# Fitting a minibinder to a putative pre-16S rRNA nuclease

The site on this putative pre-16S rRNA nuclease from Leptotrichiaceae posed a mixed chemical problem. A hydrophobic loop led into a strand with exposed backbone groups, and the neighbouring helices mingled nonpolar side chains with amides and charges. A binder had to cover the greasy patches without leaving buried polar groups unpaired.

Target sequence: MKYIGIDYGDTRIGISTCDTLEILATGYCTINRQKEDAITRILEICKEENSYELVIGKPLRLNGNSEIQVEKVEKFSLELKKKEPKINIYYIDERLTTKQAEFYLRTSKKNAKQKRQVVDQIAATIILQTFLDKKNSMNKKNWTE

Starting sequence of the 72-residue helical minibinder: QYYNEAEMKAILIREIRRYPNDPEASRRIREVMIIFNEFSALLREGDPEAADVEREANIALNELLAWLKAKQ

The two are predicted to dock like this:
Amino acid sequence: MKYIGIDYGDTRIGISTCDTLEILATGYCTINRQKEDAITRILEICKEENSYELVIGKPLRLNGNSEIQVEKVEKFSLELKKKEPKINIYYIDERLTTKQAEFYLRTSKKNAKQKRQVVDQIAATIILQTFLDKKNSMNKKNWTE
Amino acid sequence: QYYNEAEMKAILIREIRRYPNDPEASRRIREVMIIFNEFSALLREGDPEAADVEREANIALNELLAWLKAKQ
């Protein structure tokens, strides 16, 4: 089963996928919300990947800004489910995920625009990889050789 | 050794599956995964920086493989 990783943002949304083995997350694209409707694009991606399993990063605490972001993520998730009821949504605590991506990319010489697109995709892969690792750790007796 | 994108991906999948109960190996593999994903994203976008990051990913992957071989 494939999963689709989502790094939610007000301006851009990073998207990742995994293979059918559910082992490694890889970047898929970055959605620019100023240029297209994110809900529509994500539903297209679900069809393209034949997957309706969405893993969305959610900041589960820390400060008042976390509460606003959580509400935005939850509202976004509800709109997705309204448009496509077969979507299943899973949440991953992403408190430092974008900062981790930016840390690994800070030595890059790319311009700021390209750097942001890559950062968003990497953040989405970290979100999805965290989910896959948790899922596989809970079932790791099935990996023993 | 030099690995292309498909080869790096296959190696990372293999090593993740091999070391599910080894936190140090898992941490090191994840660090390489992140560099690989930067390379893969740049390559998909046609960014000329992809070649530099490909070299970085190969260095990191070879160091990982050497470390994994030594620990066995």

All structures and outcomes were computed rather than measured, with each effect judged by comparing predicted interfaces. Every mutant was made from the baseline, the best design up to that point, and compared with it.

## 1. K9R, N21D and R30T

The first mutant replaced binder Lys9, which grazed target Leu24 and Thr26; Asn21, which grazed target Thr144; and Arg30, which formed a salt bridge with target Asp133. Together the swaps were predicted to diminish binding greatly. No reliable binding arrangement emerged, so the loss could not be traced to a particular swap.

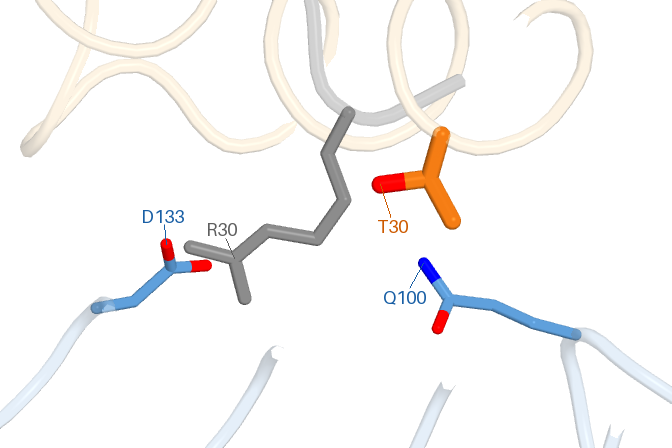
R30T is shown with the old side chain in gray, the new one in orange, and target Gln100 and Asp133 in blue. Each close-up shows one of several predicted models, with close polar atoms joined by dashes; some don't hold up in repeat predictions, and the text doesn't count them.

## 2. R44Q

Arg44, in the binder's second helix, hydrogen-bonded to target Gln121 and the backbone of Gly27. Swapping it for glutamine left predicted binding about the same, and the baseline stood. Gln44 only brushed target Gly27 and Tyr28, suggesting that arginine's hydrogen bonds were dispensable in this setting.

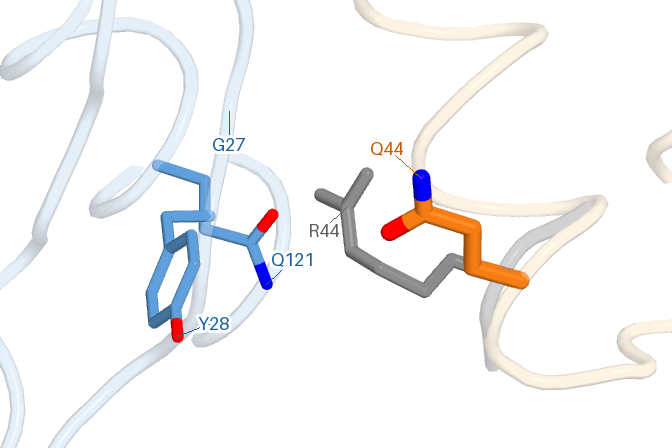
R44Q is shown beside target Gly27, Tyr28 and Gln121.

## 3. I13Y, L42W and R44Q

R44Q was next combined with swaps at binder Ile13, which rested on target Ile23 and Leu24, and Leu42, which met target Val118. Binding was predicted to change little, and the swaps were not kept.

The binder shifted on the target. Its Tyr13 contacted target Asp19 and Leu24 and hydrogen-bonded to Thr26, Trp42 spread across target Lys110, Lys115, Gln117 and Val118, and Gln44 hydrogen-bonded to target Gln121. The larger rings were apparently accommodated without net benefit.

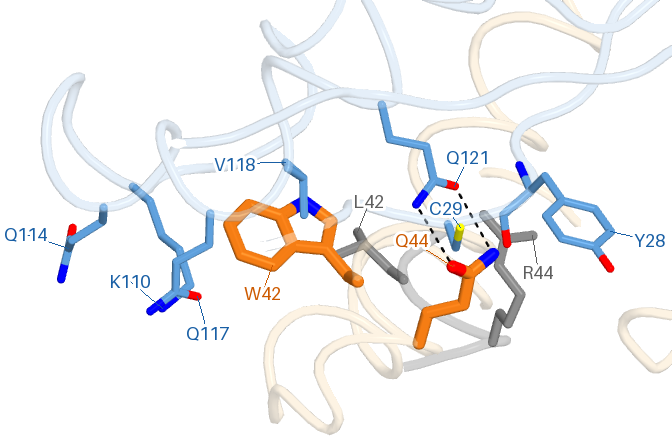
L42W and R44Q appear among target residues including Lys110, Gln117, Val118 and Gln121.

## 4. N37H, L42V and R44Q

Binder Asn37, in the second helix, hydrogen-bonded to the target backbone at Ala25 and Gly27 and lay against Thr125. Changing it to histidine, while shortening binder Leu42 and Arg44, was predicted to diminish binding. The mutant could not be placed with confidence. Disturbed bonding to the strand was plausible, although the swaps' effects were not separable.

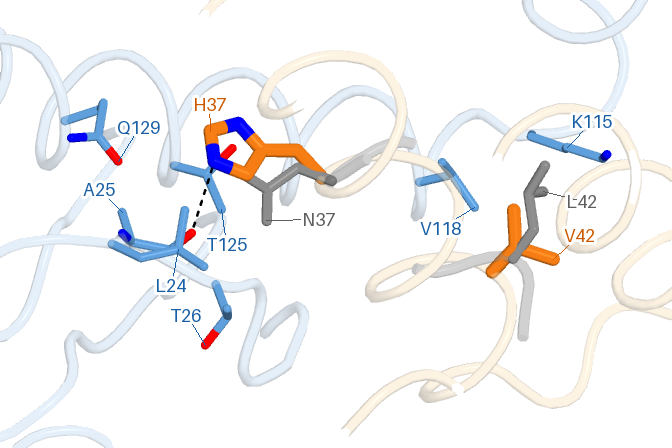
N37H and L42V appear with target residues including Ala25, Thr26, Val118 and Thr125.

## 5. N37G

This swap simply removed the binder's Asn37 side chain, with its bonds to the target strand. Predicted binding diminished, and the binder's position became uncertain. An asparagine amide can both donate and accept hydrogen bonds, which probably suited the exposed backbone. Glycine may also have loosened the helix.

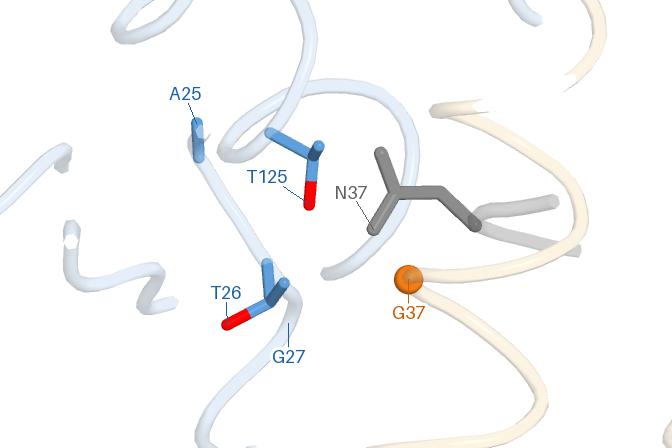
N37G is shown with target Ala25, Thr26, Gly27 and Thr125.

## 6. I13L

In the binder's first helix, Ile13 lay against target Ile23 and Leu24. Its replacement by leucine, an isomer, was predicted to diminish binding sharply. No dependable contacts were available to explain so large an effect. Moving the side chain's branch point may have spoiled the fit despite preserving hydrophobicity.

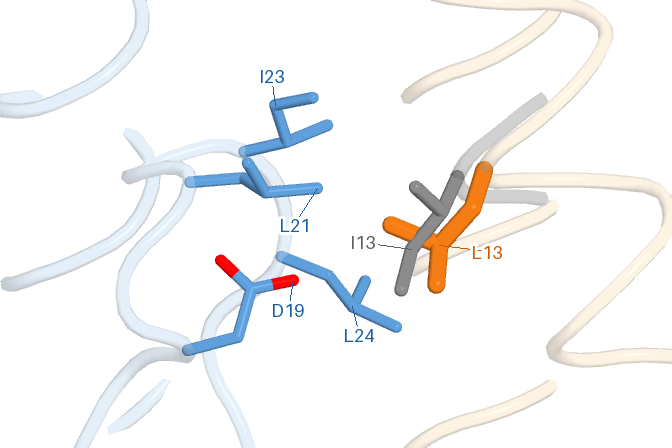
I13L is shown near target Asp19, Leu21, Ile23 and Leu24.

## 7. I13A

The same binder isoleucine, partner of target Ile23 and Leu24, was trimmed to alanine. This was predicted to diminish binding, though less severely than leucine. Ala13 still reached target Ile23 but lost Leu24, and binder Ile16 lost its contact with target Ile23. A methyl group probably covered too little of the hydrophobic loop.

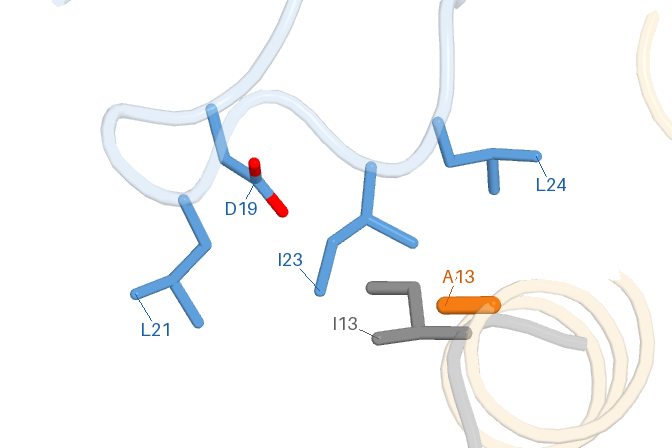
I13A is shown near target Asp19, Leu21, Ile23 and Leu24.

## 8. K9Q, I13H and E38V

This mutant altered binder Lys9 and Ile13, both near target Leu24, and Glu38, which leaned on target Leu105 and Ile122. Modelled binding was greatly diminished, and no trustworthy placement was found. Given the earlier sensitivity of position 13, the polar histidine was a reasonable suspect, but either accompanying swap could have contributed.

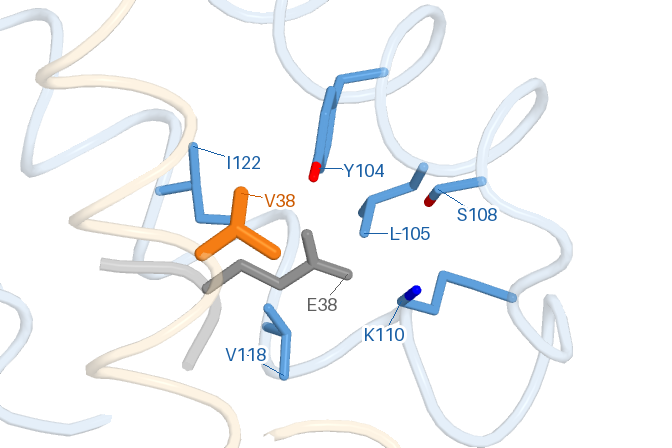
E38V appears among target residues including Tyr104, Leu105, Lys110 and Ile122.

## 9. P20D

Pro20, in the loop after the binder's first helix, rested against target Trp143. With aspartate there, predicted binding was essentially unchanged, so the starting design remained the baseline. Asp20 only skimmed target Lys140, and the opposite charges apparently gained little from so marginal an encounter.

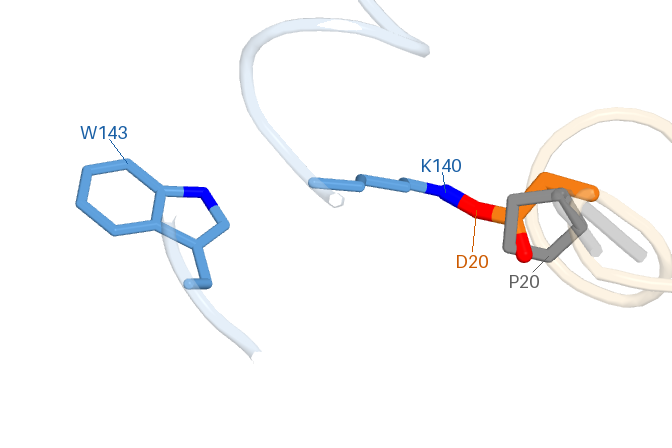
P20D is shown with target Lys140 and Trp143.

## 10. R17K, S26M and R55K

Of the binder residues replaced here, Arg17 touched target Ile23 and Trp143, whereas Ser26 and Arg55 had no lasting target contact. The swaps had no clear effect on predicted binding and were set aside.

Binder Lys17 kept target Ile23 and formed a salt bridge with Glu145, Met26 grazed target Asp133, and Lys55 stayed out of contact. Meanwhile, binder Asn37 lost its bond to target Gly27, so gains and losses may have cancelled.

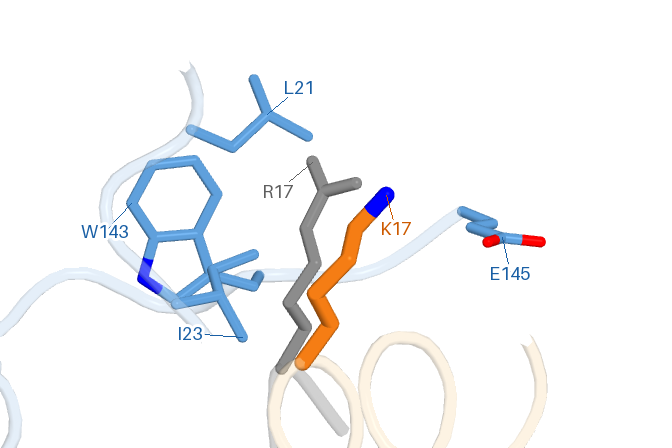
R17K is shown with target Leu21, Ile23, Trp143 and Glu145.

## 11. P20I

Binder Pro20, the loop residue against target Trp143, was changed to isoleucine. The swap was predicted to boost binding greatly, and this mutant became the baseline.

Ile20 nestled against target Asp133, Asn136, Ser137 and Lys140, while binder Asn21 gained a hydrogen bond to target Ser137. Even polar side chains offer carbon surfaces for packing, and isoleucine probably fitted those along this helix. Removing proline may also have let the loop adjust.

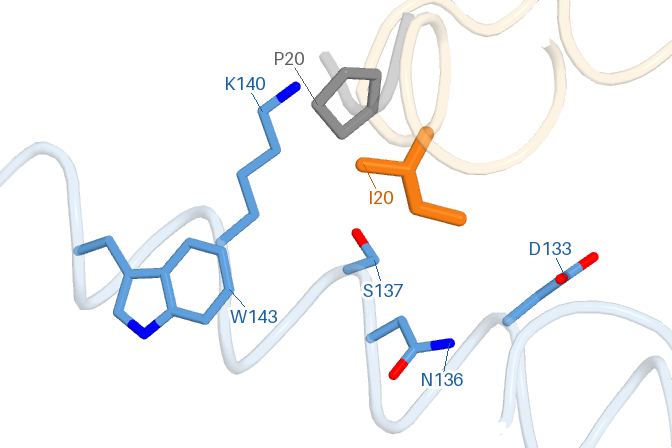
P20I is shown with target Asp133, Asn136, Ser137, Lys140 and Trp143.

## 12. I20A

Alanine replaced the binder's new Ile20, which lay along the target helix from Asp133 to Lys140. Predicted binding diminished steeply. Ala20 made no persistent target contact, and hydrogen bonds from binder Asn21 to target Ser137 and binder Glu38 to target Tyr104 disappeared. The earlier gain therefore seemed to require isoleucine's side chain, beyond the mere absence of proline.

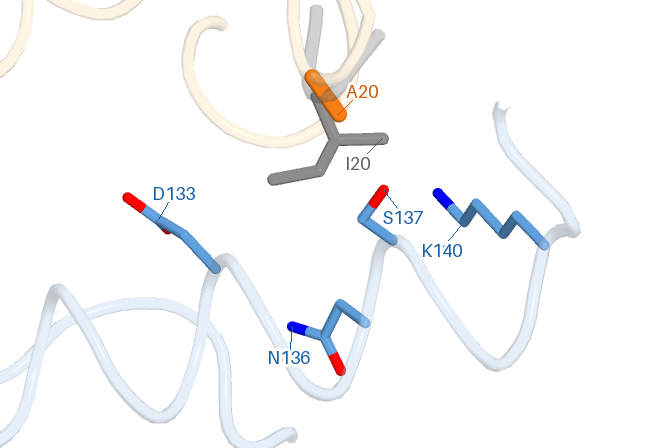
I20A is shown beside target Asp133, Asn136, Ser137 and Lys140.

## 13. E45M

Glu45, late in the binder's second helix, made only glancing contact with target Gln117 and Gln121. Methionine in its place was predicted to boost binding, and E45M joined P20I in the baseline. Met45 settled against target Gln114. Its flexible, uncharged chain was probably easier to hold against this surface than a strongly hydrated carboxylate.

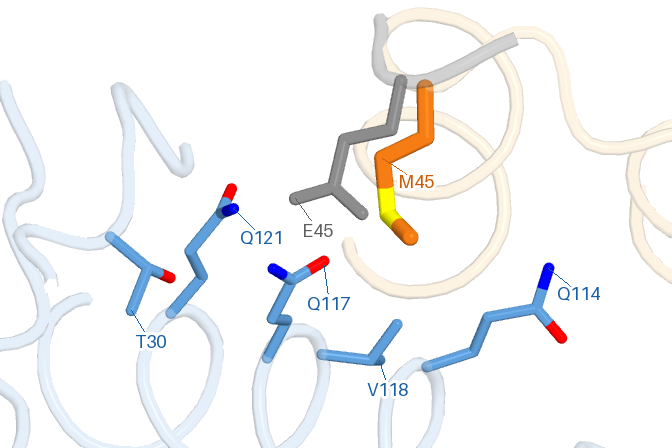
E45M appears among target residues including Gln114, Gln117 and Gln121.

## 14. N21Q

The binder's loop residue Asn21 hydrogen-bonded to target Ser137 and touched Lys140. Lengthening it to glutamine made little difference to predicted binding, so asparagine stayed. Gln21 bonded to both the side chain and backbone of target Ser137, suggesting that either amide could serve.

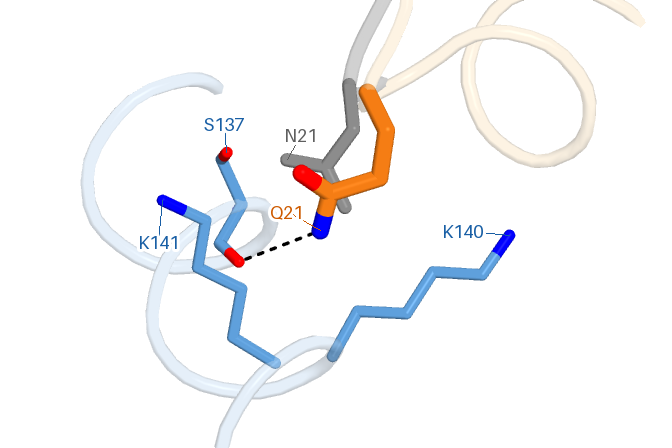
N21Q is shown with target Ser137, Lys140 and Lys141.

## 15. R44I

Isoleucine replaced binder Arg44, which still hydrogen-bonded to target Gln121 and the Gly27 backbone. The swap was predicted to diminish binding. Ile44 scarcely reached target Gly27, and binder Asn37 also lost its bond to that residue. Since glutamine had been tolerated earlier, the likely difficulty was a short, branched, nonpolar chain among polar groups, more than the loss of charge.

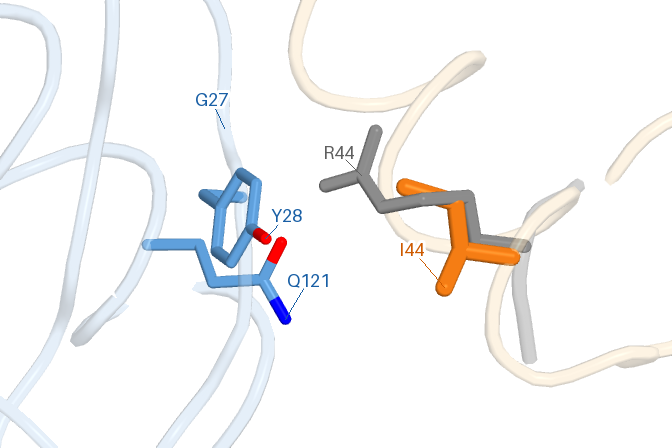
R44I is shown beside target Gly27, Tyr28 and Gln121.

## 16. I20W

Binder Ile20, seated against target Asp133, Asn136, Ser137 and Lys140, was enlarged to tryptophan. Computed binding diminished. Trp20 retained target Lys140 and reached Thr144 but gave up the rest of the patch. The broad, rigid ring apparently could not occupy the surface that suited isoleucine.

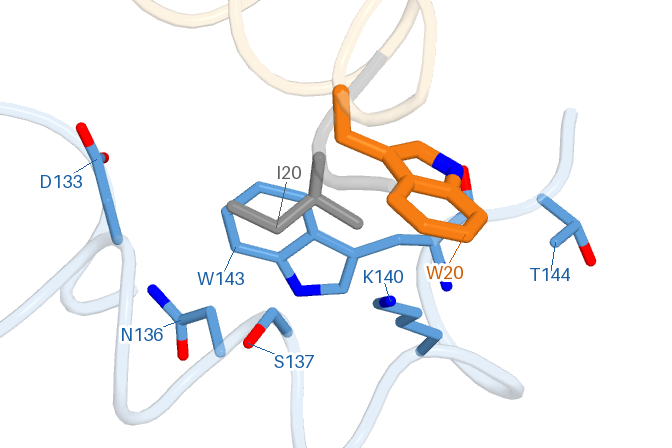
I20W appears with target residues including Asp133, Ser137, Lys140 and Thr144.

## 17. I34G

Ile34, midway along the binder's second helix, contacted a hydrophobic cluster of target Tyr104, Ile122 and Ile126. Reducing it to glycine was predicted to diminish binding severely. Gly34 kept only a faint contact with target Tyr104, and binder Lys9 and Leu12 lost touch with target Leu24. Lost nonpolar burial and a more flexible helix were both likely causes.

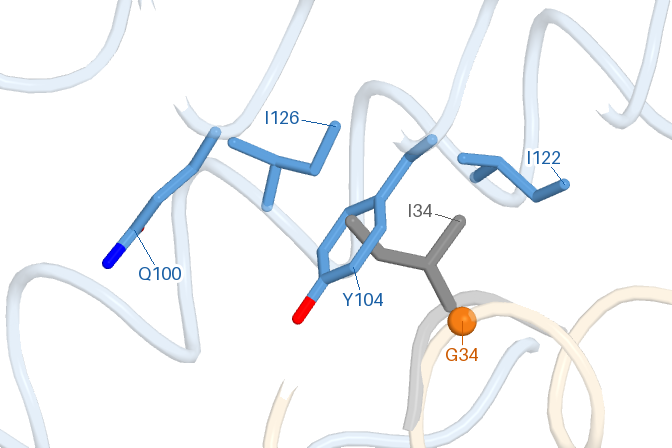
I34G is shown with target Gln100, Tyr104, Ile122 and Ile126.

## 18. R30L, F36W and A41I

These swaps all fell in the binder's second helix. Arg30 had a salt bridge to target Asp133 and a hydrogen bond to Thr130, Phe36 brushed target Leu24 and Thr26, and Ala41 just reached target Val118 and Gln121. The combination was predicted to boost binding, and all three swaps entered the baseline.

Leu30 lay against target Gln129, Trp36 covered target Leu24 and Thr26, and Ile41 fitted against target Gly27, Gln121 and Ile122. Binder Arg44 gained a hydrogen bond to the target's Tyr28 backbone. Fuller packing probably outweighed the lost polar interactions, although no single swap could be credited.

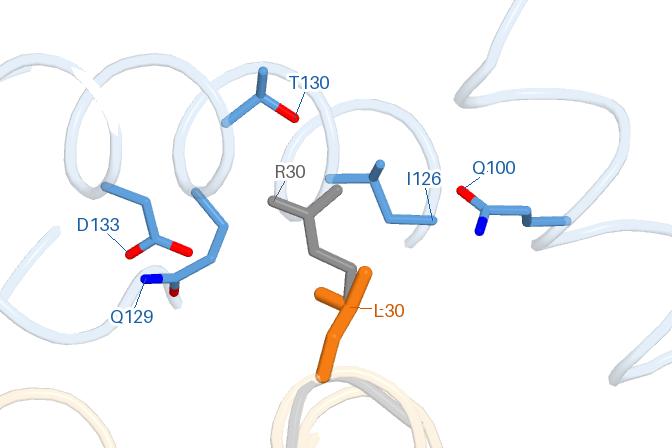
R30L appears among target residues including Gln129, Thr130 and Asp133.

## 19. I13Y, I35L and N37F

This mutant changed binder Ile13, which met target Ile23 and Leu24; Ile35, which had no regular target partner; and Asn37, which bonded to the target strand. Binding was predicted to diminish greatly, and the baseline was retained.

Tyr13 touched target Leu21 and Ile23, while Leu35 remained uninvolved. Phe37 kept target Thr125 but could not hydrogen-bond to the strand, and binder Arg44 lost its bond to target Tyr28. Because I13Y had been tolerated in mutant 3, N37F was the likeliest cause, though it was not tested alone.

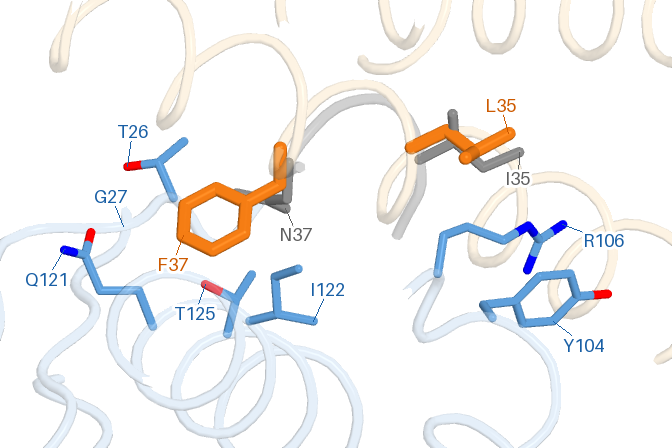
N37F and I35L appear with target residues including Thr26, Gly27, Tyr104 and Thr125.

## What this target wants from a binder

Mutant 18 was the best design overall. It carried P20I, R30L, F36W, A41I and E45M, which together were predicted to boost binding greatly over the start, with a confidently modelled interface.

Final sequence: QYYNEAEMKAILIREIRRYINDPEASRRILEVMIIWNEFSILLRMGDPEAADVEREANIALNELLAWLKAKQ

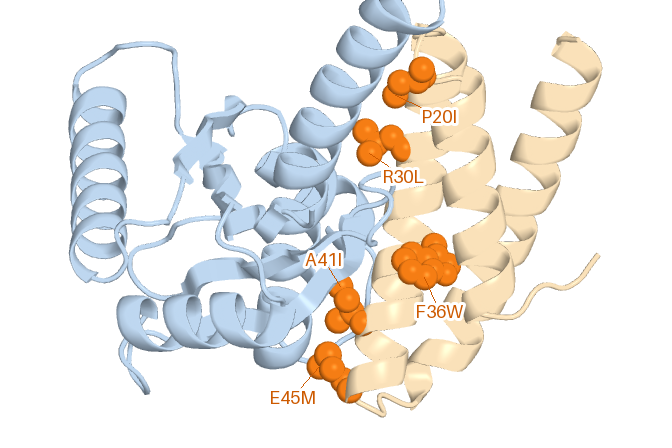
The whole final complex is shown with the target in pale blue, the binder in pale orange, and side chains that differ from the start as orange spheres.

The predictions favored well-fitted nonpolar side chains around a polar attachment to the target strand. Isoleucine suited binder position 13 against target Ile23 and Leu24, position 20 against the target helix around Ser137, and position 34 against target Tyr104 and Ile126. Binder Met45 added to the predicted binding, as did Leu30, Trp36 and Ile41 as a group.

For the polar attachment, the predictions favored binder Asn37, whose amide bonded to the target backbone at Ala25 and Gly27. They also preferred a long hydrogen-bonding side chain, arginine or glutamine, at binder position 44, and accepted either amide at position 21.

The binder swaps to avoid, by these predictions, were leucine or alanine at 13, alanine or tryptophan in place of Ile20, glycine at 34 or 37, and isoleucine at 44. Rings at 37 were also suspect, though tried only in combination. Added bulk or hydrophobicity appeared to help only where the shape fitted and the hydrogen bonds to the strand survived.